# Shaping a Nanobody Interface with a Bacterial Cupin

The starting design is a nanobody of 123 residues, modelled with all three of its CDR loops against a bacterial protein of the quercetin dioxygenase-like cupin family.

Target sequence: MKRLVLAAASLLPVFAACAQQAPQAQEQQMRIQRNGSQPSQKGPADWFTGSVRIDPLTIAEDPRFGVASVTFEPGARTAWHTHPLGQTLIVTAGLGWTQCEGEAVVEIRPGDVIWCPPGHRHWHGASPGSAMTHIAIQESLNGKMVEWFEHVPDAVYLAGPAEAR

Starting nanobody: QVQLQESGGGLVQAGGSLRLSCTASGRIKNIFAMGWFRQAPGKEREFVATVIWSDGSTDYADSVKGRFTISRDNAKNTVYLQMNSLKPEDTAVYYCAASSSFYGRIERGYGYWGQGTQVTVSS

Co-folded model of the target and the binder:
Amino acid sequence: MKRLVLAAASLLPVFAACAQQAPQAQEQQMRIQRNGSQPSQKGPADWFTGSVRIDPLTIAEDPRFGVASVTFEPGARTAWHTHPLGQTLIVTAGLGWTQCEGEAVVEIRPGDVIWCPPGHRHWHGASPGSAMTHIAIQESLNGKMVEWFEHVPDAVYLAGPAEAR
Amino acid sequence: QVQLQESGGGLVQAGGSLRLSCTASGRIKNIFAMGWFRQAPGKEREFVATVIWSDGSTDYADSVKGRFTISRDNAKNTVYLQMNSLKPEDTAVYYCAASSSFYGRIERGYGYWGQGTQVTVSS
């Protein structure tokens, strides 16, 4: 016996752990994760070429999307991948390269916001001579966030952007 | 697509041990973490343990910490849950789950699920 309508409830249900609404939900407070307070993760070799550091930024109790800061050393980049609900990148430092399959490599710089549409294969990473950091934001669709494919070979990566402006 | 198959469930007396296995197939490179959740009759499914596929770091629900150990064998695409000092309260269907990103204990972040294996701990 639980919530407004079905809270009804006792027992025995469900609502979720007798916890609930309107939540009777658990009380939540503002949370601050201080910069540098959490260990970094090494980017898995199955998903990246070169050295990549991942700093997760999703600290909500029951998040609906993932957020991370991702730092690429010069020459490092993701494998080709897709996101079922798309991906937003926000470049925060350095000089990056990105490509949607079938299009040219594009240079990206701090302050740029990149939208990668659902289902489109793409990659992103640092330029060959400079590191890059971006925030990545992607929603989950039924617990699934990404589909990974093959690594980006040097020949494809080094094709590079057209003349930078 | 990732497919997960559990094995190793069964009946055991309190104080005993069981080892669950879960083998992944299909698009294995999508896996960031694998873990175990369980659902006792009449209760909601709850987190048990998780392991990050690439570096082996682990997390456990407080109710099982010190008694259960999750481990992985990346060569066999398999995770194990070693369950020691079992109690009647551990009786549940145990589900293997996999996530393509880091959600830790949060069920919403696990997009791939096995069929479940029954563990029954008799008093």
């Amino acid at each position: 016996m639980k919530r407004l309508v079905l809270a009804a409830a006792s027992l025995l249900p469900v609502f979720a752990a007798c916890a609930q609404q309107a939540p009777q939900a658990q009380e939540q407070q503002m949370r601050i994760q201080r910069n540098g307070s959490q260990p970094s993760q090494k980017g898995p070799a199955d998903w990246f070429t070169g050295s990549v550091r991942i700093d997760p930024l999703t600290i909500a109790e029951d998040p609906r999307f993932g957020v991370a800061s991702v730092t690429f050393e010069p020459g490092a980049r993701t494998a080709w991948h897709t996101h079922p609900l798309g991906q937003t990148l926000i470049v925060t430092a350095g000089l990056g390269w990105t490509q949607c399959e079938g299009e040219a490599v594009v240079e990206i710089r701090p302050g740029d916001v990149i939208w990668c549409p659902p289902g489109h294969r793409h990659w992103h990473g640092a330029s060959p001579g400079s590191a890059m950091t971006h925030i990545a934001i992607q929603e989950s669709l039924n617990g699934k966030m990404v589909e990974w494919f093959e690594h980006v070979p040097d020949a494809v990566y080094l094709a590079g952007p057209a003349e930078a402006r | 697509q990732v497919q997960l198959q559990e094995s190793g469930g069964g009946l055991v007396q309190a104080g005993g041990s069981l080892r669950l296995s879960c083998t992944a197939s299909g698009r294995i490179k999508n896996i960031f973490a694998m873990g175990w959740f369980r659902q006792a009759p009449g209760k909601e499914r709850e987190f048990v343990a998780t392991v990050i596929w690439s570096d082996g770091s682990t997390d456990y629900a407080d109710s099982v910490k010190g008694r259960f150990t999750i481990s992985r064998d990346n060569a066999k695409n398999t995770v194990y849950l070693q369950m020691n000092s079992l109690k009647p309260e551990d009786t549940a269907v145990y589900y293997c789950a996999a996530s393509s990103s880091f959600y830790g204990r949060i069920e919403r972040g696990y997009g791939y699920w096995g069929q479940g294996t029954q563990v029954t701990v008799s008093s």

Numbering runs sequentially along each chain, without an antibody scheme. In CDR1, R27 forms a salt bridge with target E147, K29 and N30 hydrogen-bond to the same strand, and F32 rests on target W47. CDR2 places S54 against target P44. In CDR3, R108 pairs with target D62, while S100, S101, G111 and Y112 meet the target loop from G143 to M145.

All structures and changes in binding described here are predictions, not measurements. Each mutant is made from, and compared with, the incumbent, meaning the best design so far.

## CDR3 and the target loops at P63 and M145

The first mutant carries G109Y and is predicted to bind more tightly. Glycine only grazes target G143, whereas tyrosine lies against target P63, S140 and M145 and hydrogen-bonds to the backbone of P63 and F65. The likely benefit is a side chain that links two target loops. This mutant becomes the incumbent.

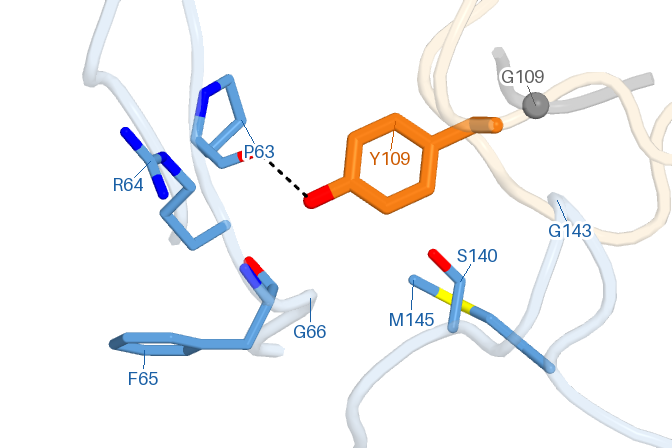
G109Y near target P63, F65, S140 and M145, with the old residue in gray, the new in orange and the target in blue. The close-ups each come from a single predicted structure, whose polar contacts are dashed; the text follows the consensus of the predictions, so the two can differ.

Combining K29I, Y103T and Y109H is predicted to improve binding. I29 keeps the backbone hydrogen bond to target W47 and the packing on W148, but lacks lysine's bond to F149. T103 gives up tyrosine's hold on target T58 and G66, and H109 still reaches target P63 and M145. These local losses do not explain the gain, which may come from adjustments nearby: binder F102 now engages target Q41 and W47. All three substitutions are carried forward.

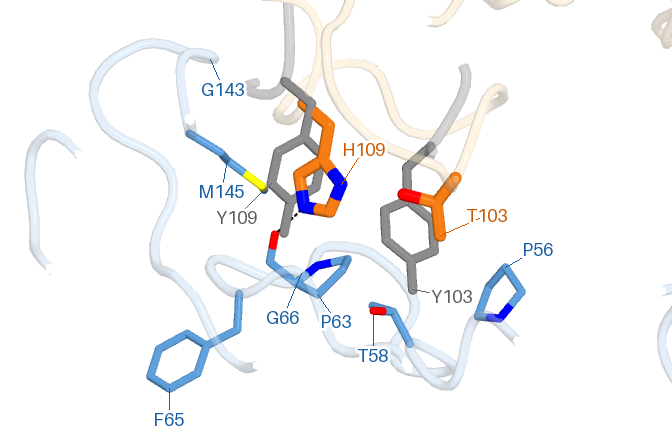
Y109H and Y103T beside target T58, P63, F65 and M145.

With I29V, S100G and G111A, the design ranks far lower. The shorter valine loses its packing on target W148, while position 100 makes only glancing contact either way. A111 presses against target G143 and K144 and lacks glycine's backbone hydrogen bond to G143. Either loss could contribute, and the incumbent stays.

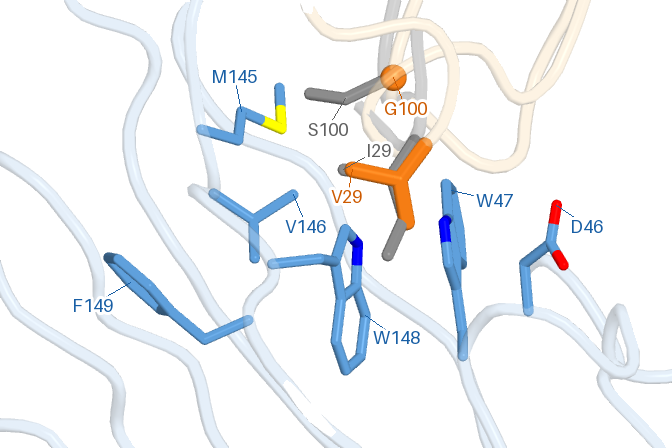
I29V and S100G with target W47, M145, V146 and W148.

## The patch around W47 and the surface at T58

F32Y alone leaves predicted binding essentially unchanged. The ring still lies on target Q41, P44 and W47, and tyrosine adds a hydrogen bond to Q41. However, binder F102 loses its own bond to that glutamine. One bond seems to be traded for another, and the substitution is not kept.

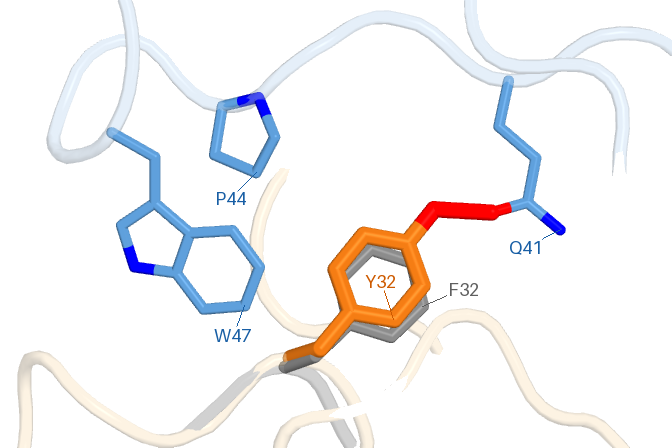
F32Y against target Q41, P44 and W47.

The single substitution N30D ranks level with the incumbent and is set aside. Aspartate loses the hydrogen bond to target E147 and brings a like charge close to it, yet retains the packing there and the bond to the backbone of target W148. The bond to E147 therefore appears dispensable.

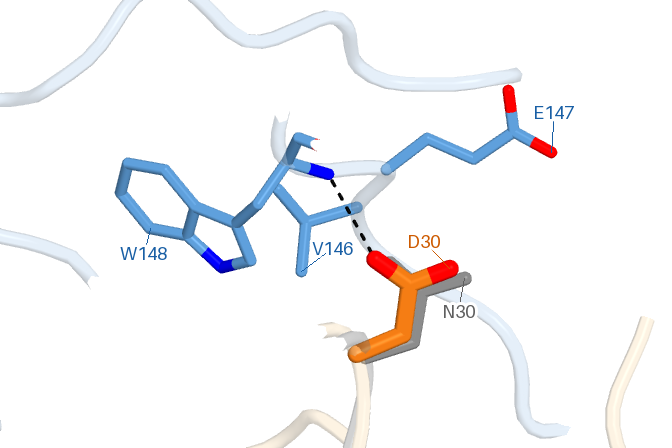
N30D near target V146, E147 and W148, with the old binder laid onto the new pose.

Joining N30D and F32Y with I52R makes no appreciable difference to the ranking. The first two behave much as they do separately. R52 settles against target Q41, which isoleucine only brushed, and binder S100 gains a hydrogen bond to the backbone of target M145. Added contacts need not bring a net advantage, and the incumbent is retained.

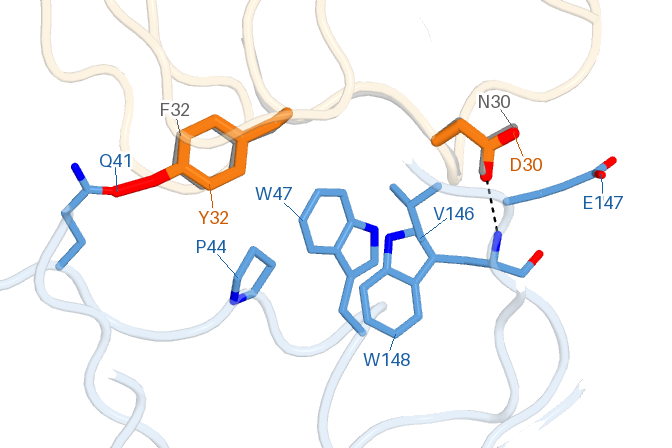
N30D and F32Y with target Q41, P44, W47 and E147.

The mutant bearing F32N and T103I is superior by the score. N32 keeps contact with target W47 but releases Q41 and P44. I103 packs against target T58 and P63, where threonine made little contact, plausibly because its larger nonpolar side chain suits the methyl group and proline ring there. Binder S100 also gains hydrogen bonds to the backbone of target M145 and V146, although N30 loses its bond to target E147. Neither substitution can be credited alone, and both enter the new incumbent.

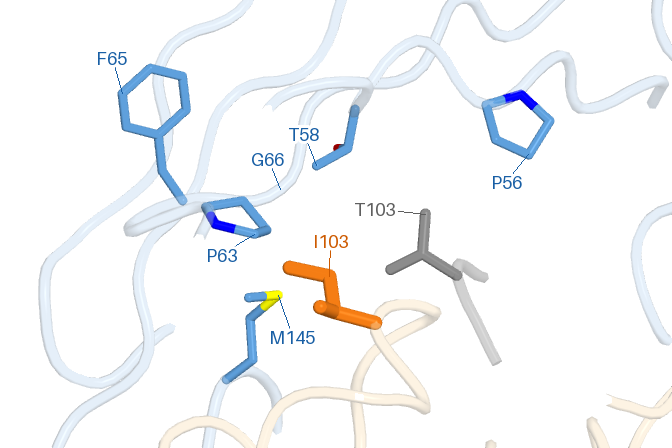
T103I among target P56, T58, P63 and F65.

At the same positions, N32K with I103L is predicted to impair binding severely. K32 still touches target W47, and L103 still touches target T58 and P63, so the contacts do not explain the drop. Lysine's charge or leucine's different branching may be responsible. Both are discarded.

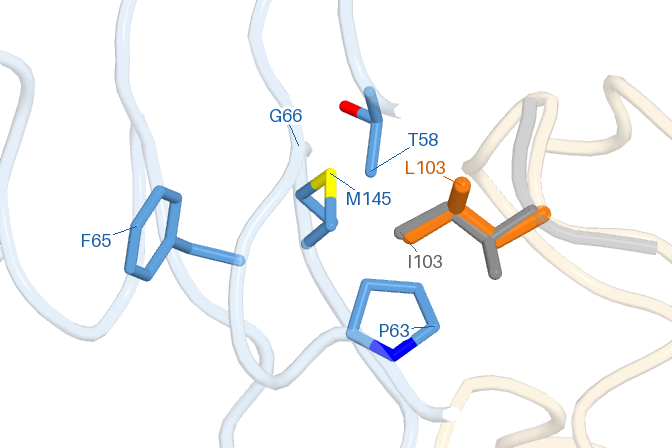
I103L beside target T58, P63, F65 and M145.

## The loop at D62 and the stretch from S140 to F149

R108P, Y110R and G111A together rank far below the incumbent. The mutant cannot be placed reliably on the target, so its contacts are unknown. Proline cannot supply the salt bridge from R108 to target D62, and it restricts the backbone. Alanine adds bulk where G111 bonds to target G143, a residue that Y110 only skims.

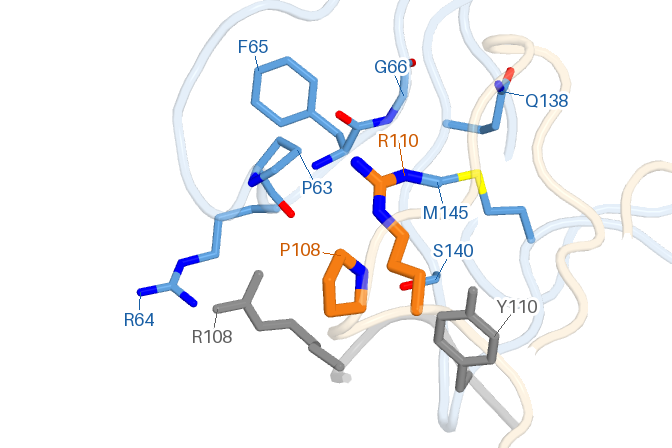
Y110R and R108P with target P63, R64, S140 and M145.

A mutant with I29L and F102M is predicted to bind about as well as the incumbent. Leucine extends the packing from target D46 and W148 to W47 and F149. Methionine gives up phenylalanine's packing on target Q41 and I54, and binder I103 slips from target T58. A gain in CDR1 may offset a loss in CDR3; neither substitution is adopted.

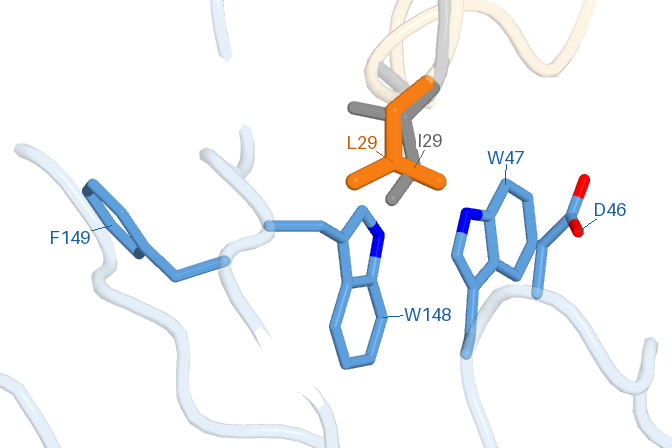
I29L among target D46, W47, W148 and F149.

Pairing N30R with Y112M gives a design that is greatly inferior by the score. No dependable bound arrangement emerges. In the incumbent, N30 bonds to the backbone of target W148 and Y112 lies along target K144. Arginine might seem a good partner for nearby target E147, but it may be too long for the site, or the loss of the tyrosine ring may dominate.

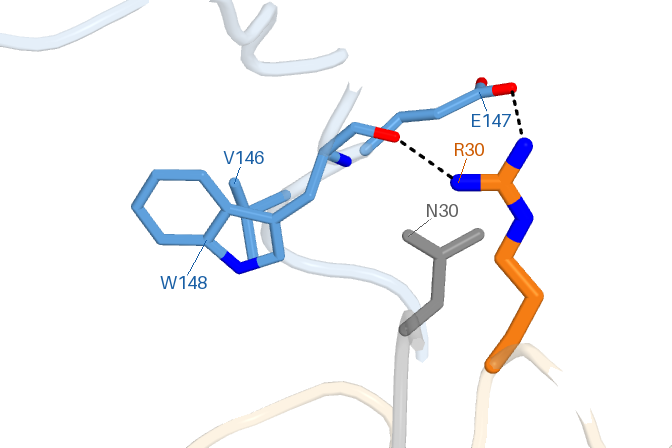
N30R next to target V146, E147 and W148.

N30D, S100D and H109L in combination leave the ranking about where it was. D30 again sits near the like charge of target E147. D100 preserves serine's bonds to target M145 and V146 and adds packing on both. L109 touches target P63 but cannot make histidine's side-chain bonds to P63 and S140. With binder F102 also gaining contacts, the changes may cancel, and the incumbent stands.

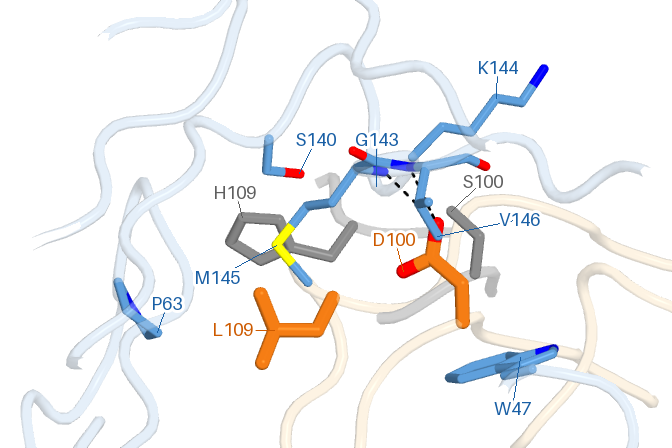
S100D and H109L with target P63, S140, M145 and V146.

The set F102L, Y110M and G111T is predicted to bind much more weakly. Its position on the target is too uncertain to assign contacts. It removes the ring that rests on target Q41 and I54, and places a branched side chain where the binder backbone meets target G143. Either could upset the seating of CDR3.

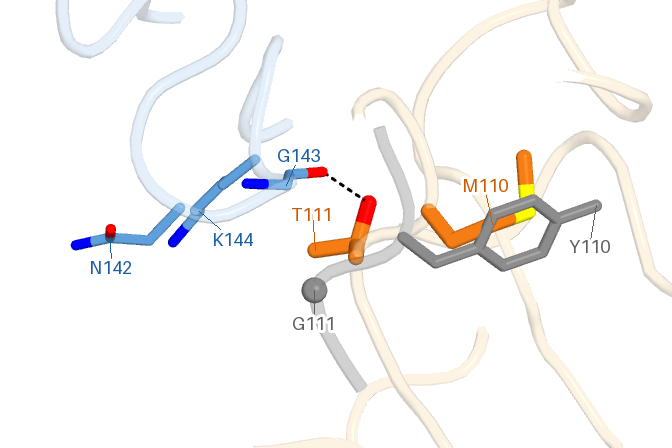
G111T and Y110M beside target N142, G143 and K144.

When N32W and R108K accompany G111T, the mutant ranks far lower, and again no trustworthy complex is obtained. Tryptophan is much bulkier than the asparagine on target W47. Lysine keeps the positive charge but may not reproduce arginine's simultaneous bonds to target D62 and P63. The recurrence of G111T makes it a suspect, without isolating it.

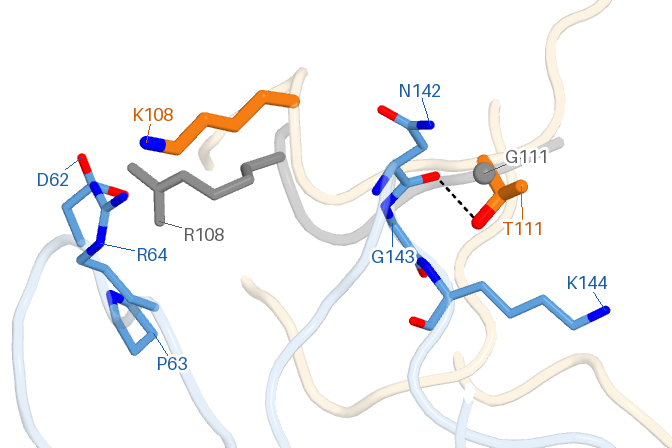
R108K and G111T with target D62, P63, R64 and G143.

N30H plus S54R is predicted to impair binding. Locally the changes look useful: H30 adds a hydrogen bond to target E147, and R54 reaches target K42 as well as P44. Elsewhere, binder S100 loses its bonds to target M145 and V146, and binder R27 no longer packs against target E147. These indirect losses may outweigh the gains.

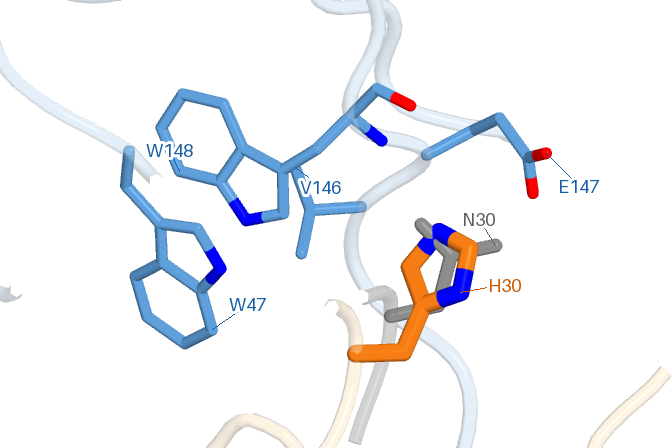
N30H near target W47, E147 and W148.

The double mutant with G111A and Y112L is inferior by the score. Here A111 keeps the backbone bond to target G143 while touching G143 and K144, so breaking that bond cannot explain every setback involving this position. L112 makes no lasting contact, suggesting that tyrosine's broad ring is the better platform for target K144.

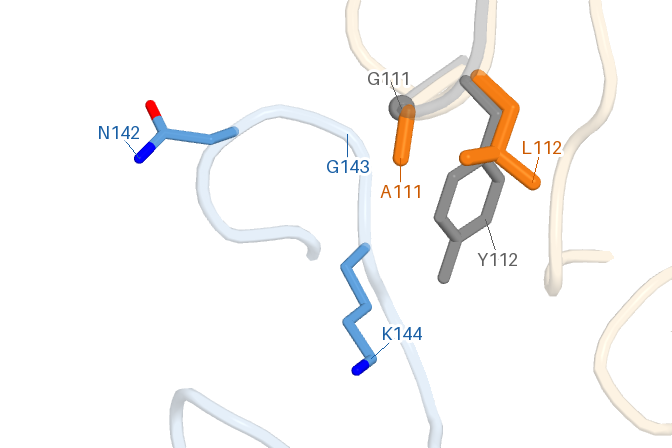
G111A and Y112L against target N142, G143 and K144.

Weaker binding is predicted for the combination R27G, I29V and R108L. G27 loses the salt bridge to target E147 and the bond to W148, and V29 no longer reaches target D46. L108 touches target D62 but cannot pair with its charge. Losing both salt bridges is a plausible cause, though binder S100 and S101 also release target M145.

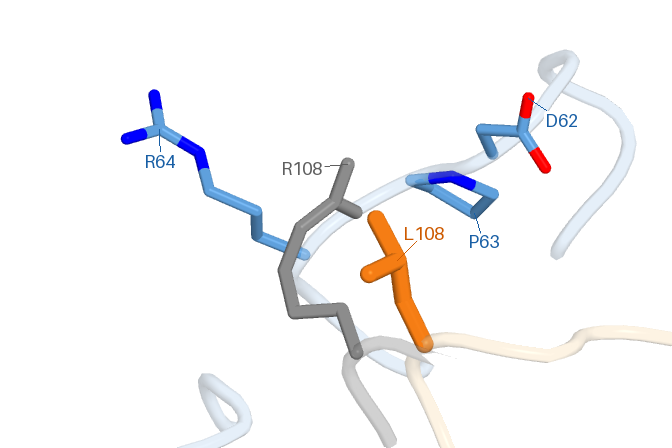
R108L beside target D62, P63 and R64.

Y110D together with G111T ranks much lower than the incumbent. D110 gains packing on target M145, and T111 keeps the backbone bond to target G143. However, the nanobody shifts on the target, and its S100 and S101 lose their hold on the target's M145–V146 segment. The substitutions appear to be accommodated at the expense of the neighbouring part of CDR3.

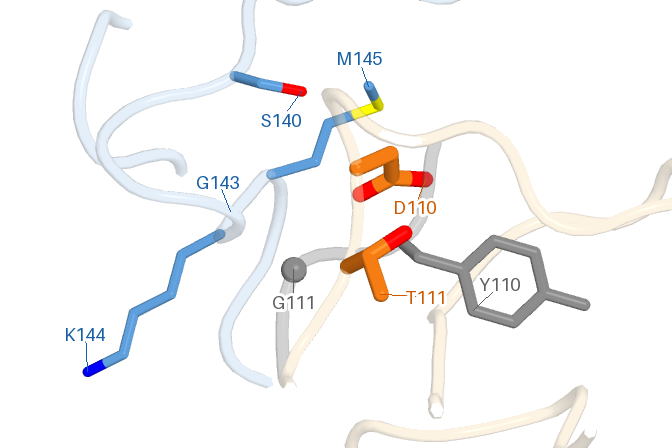
Y110D and G111T near target G143, K144 and M145, with the old binder laid onto the new pose.

## The interface as a whole

The best design is the incumbent established by F32N and T103I. It differs from the start by K29I, F32N, Y103I and G109H, and is predicted to bind far more tightly than the starting nanobody.

Final sequence: QVQLQESGGGLVQAGGSLRLSCTASGRIININAMGWFRQAPGKEREFVATVIWSDGSTDYADSVKGRFTISRDNAKNTVYLQMNSLKPEDTAVYYCAASSSFIGRIERHYGYWGQGTQVTVSS

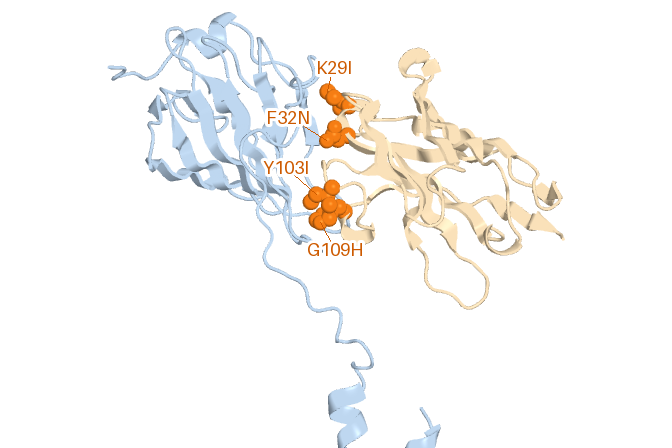
The final complex, with the target in pale blue, the binder in pale orange and the side chains that differ from the start as orange spheres.

The predictions favor a binder whose CDR3 spans the target loops at P63 and S140–V146. The clearest evidence is for a side chain at binder position 109, where a ring that can hydrogen-bond, tyrosine or histidine, reaches both loops. Evidence from combined substitutions supports isoleucine at 103 against target T58 and P63, a small polar residue at 100 for the backbone of target M145 and V146, and tyrosine at 112 along target K144.

On either side, the favored designs keep arginines at 27 and 108, paired with target E147 and D62. Isoleucine or leucine suits binder position 29 beside target W148, and asparagine or aspartate suits position 30. Position 32 can meet target W47 with asparagine and needs no ring.

The predictions most consistently discourage replacing binder G111: every mutant with alanine or threonine there ranks lower, although each carries other substitutions. With the same caveat, they disfavor replacing R108, shortening position 29 to valine, enlarging position 30, and combining K32 with L103. Extra contacts are worth seeking only when the rest of the interface stays seated.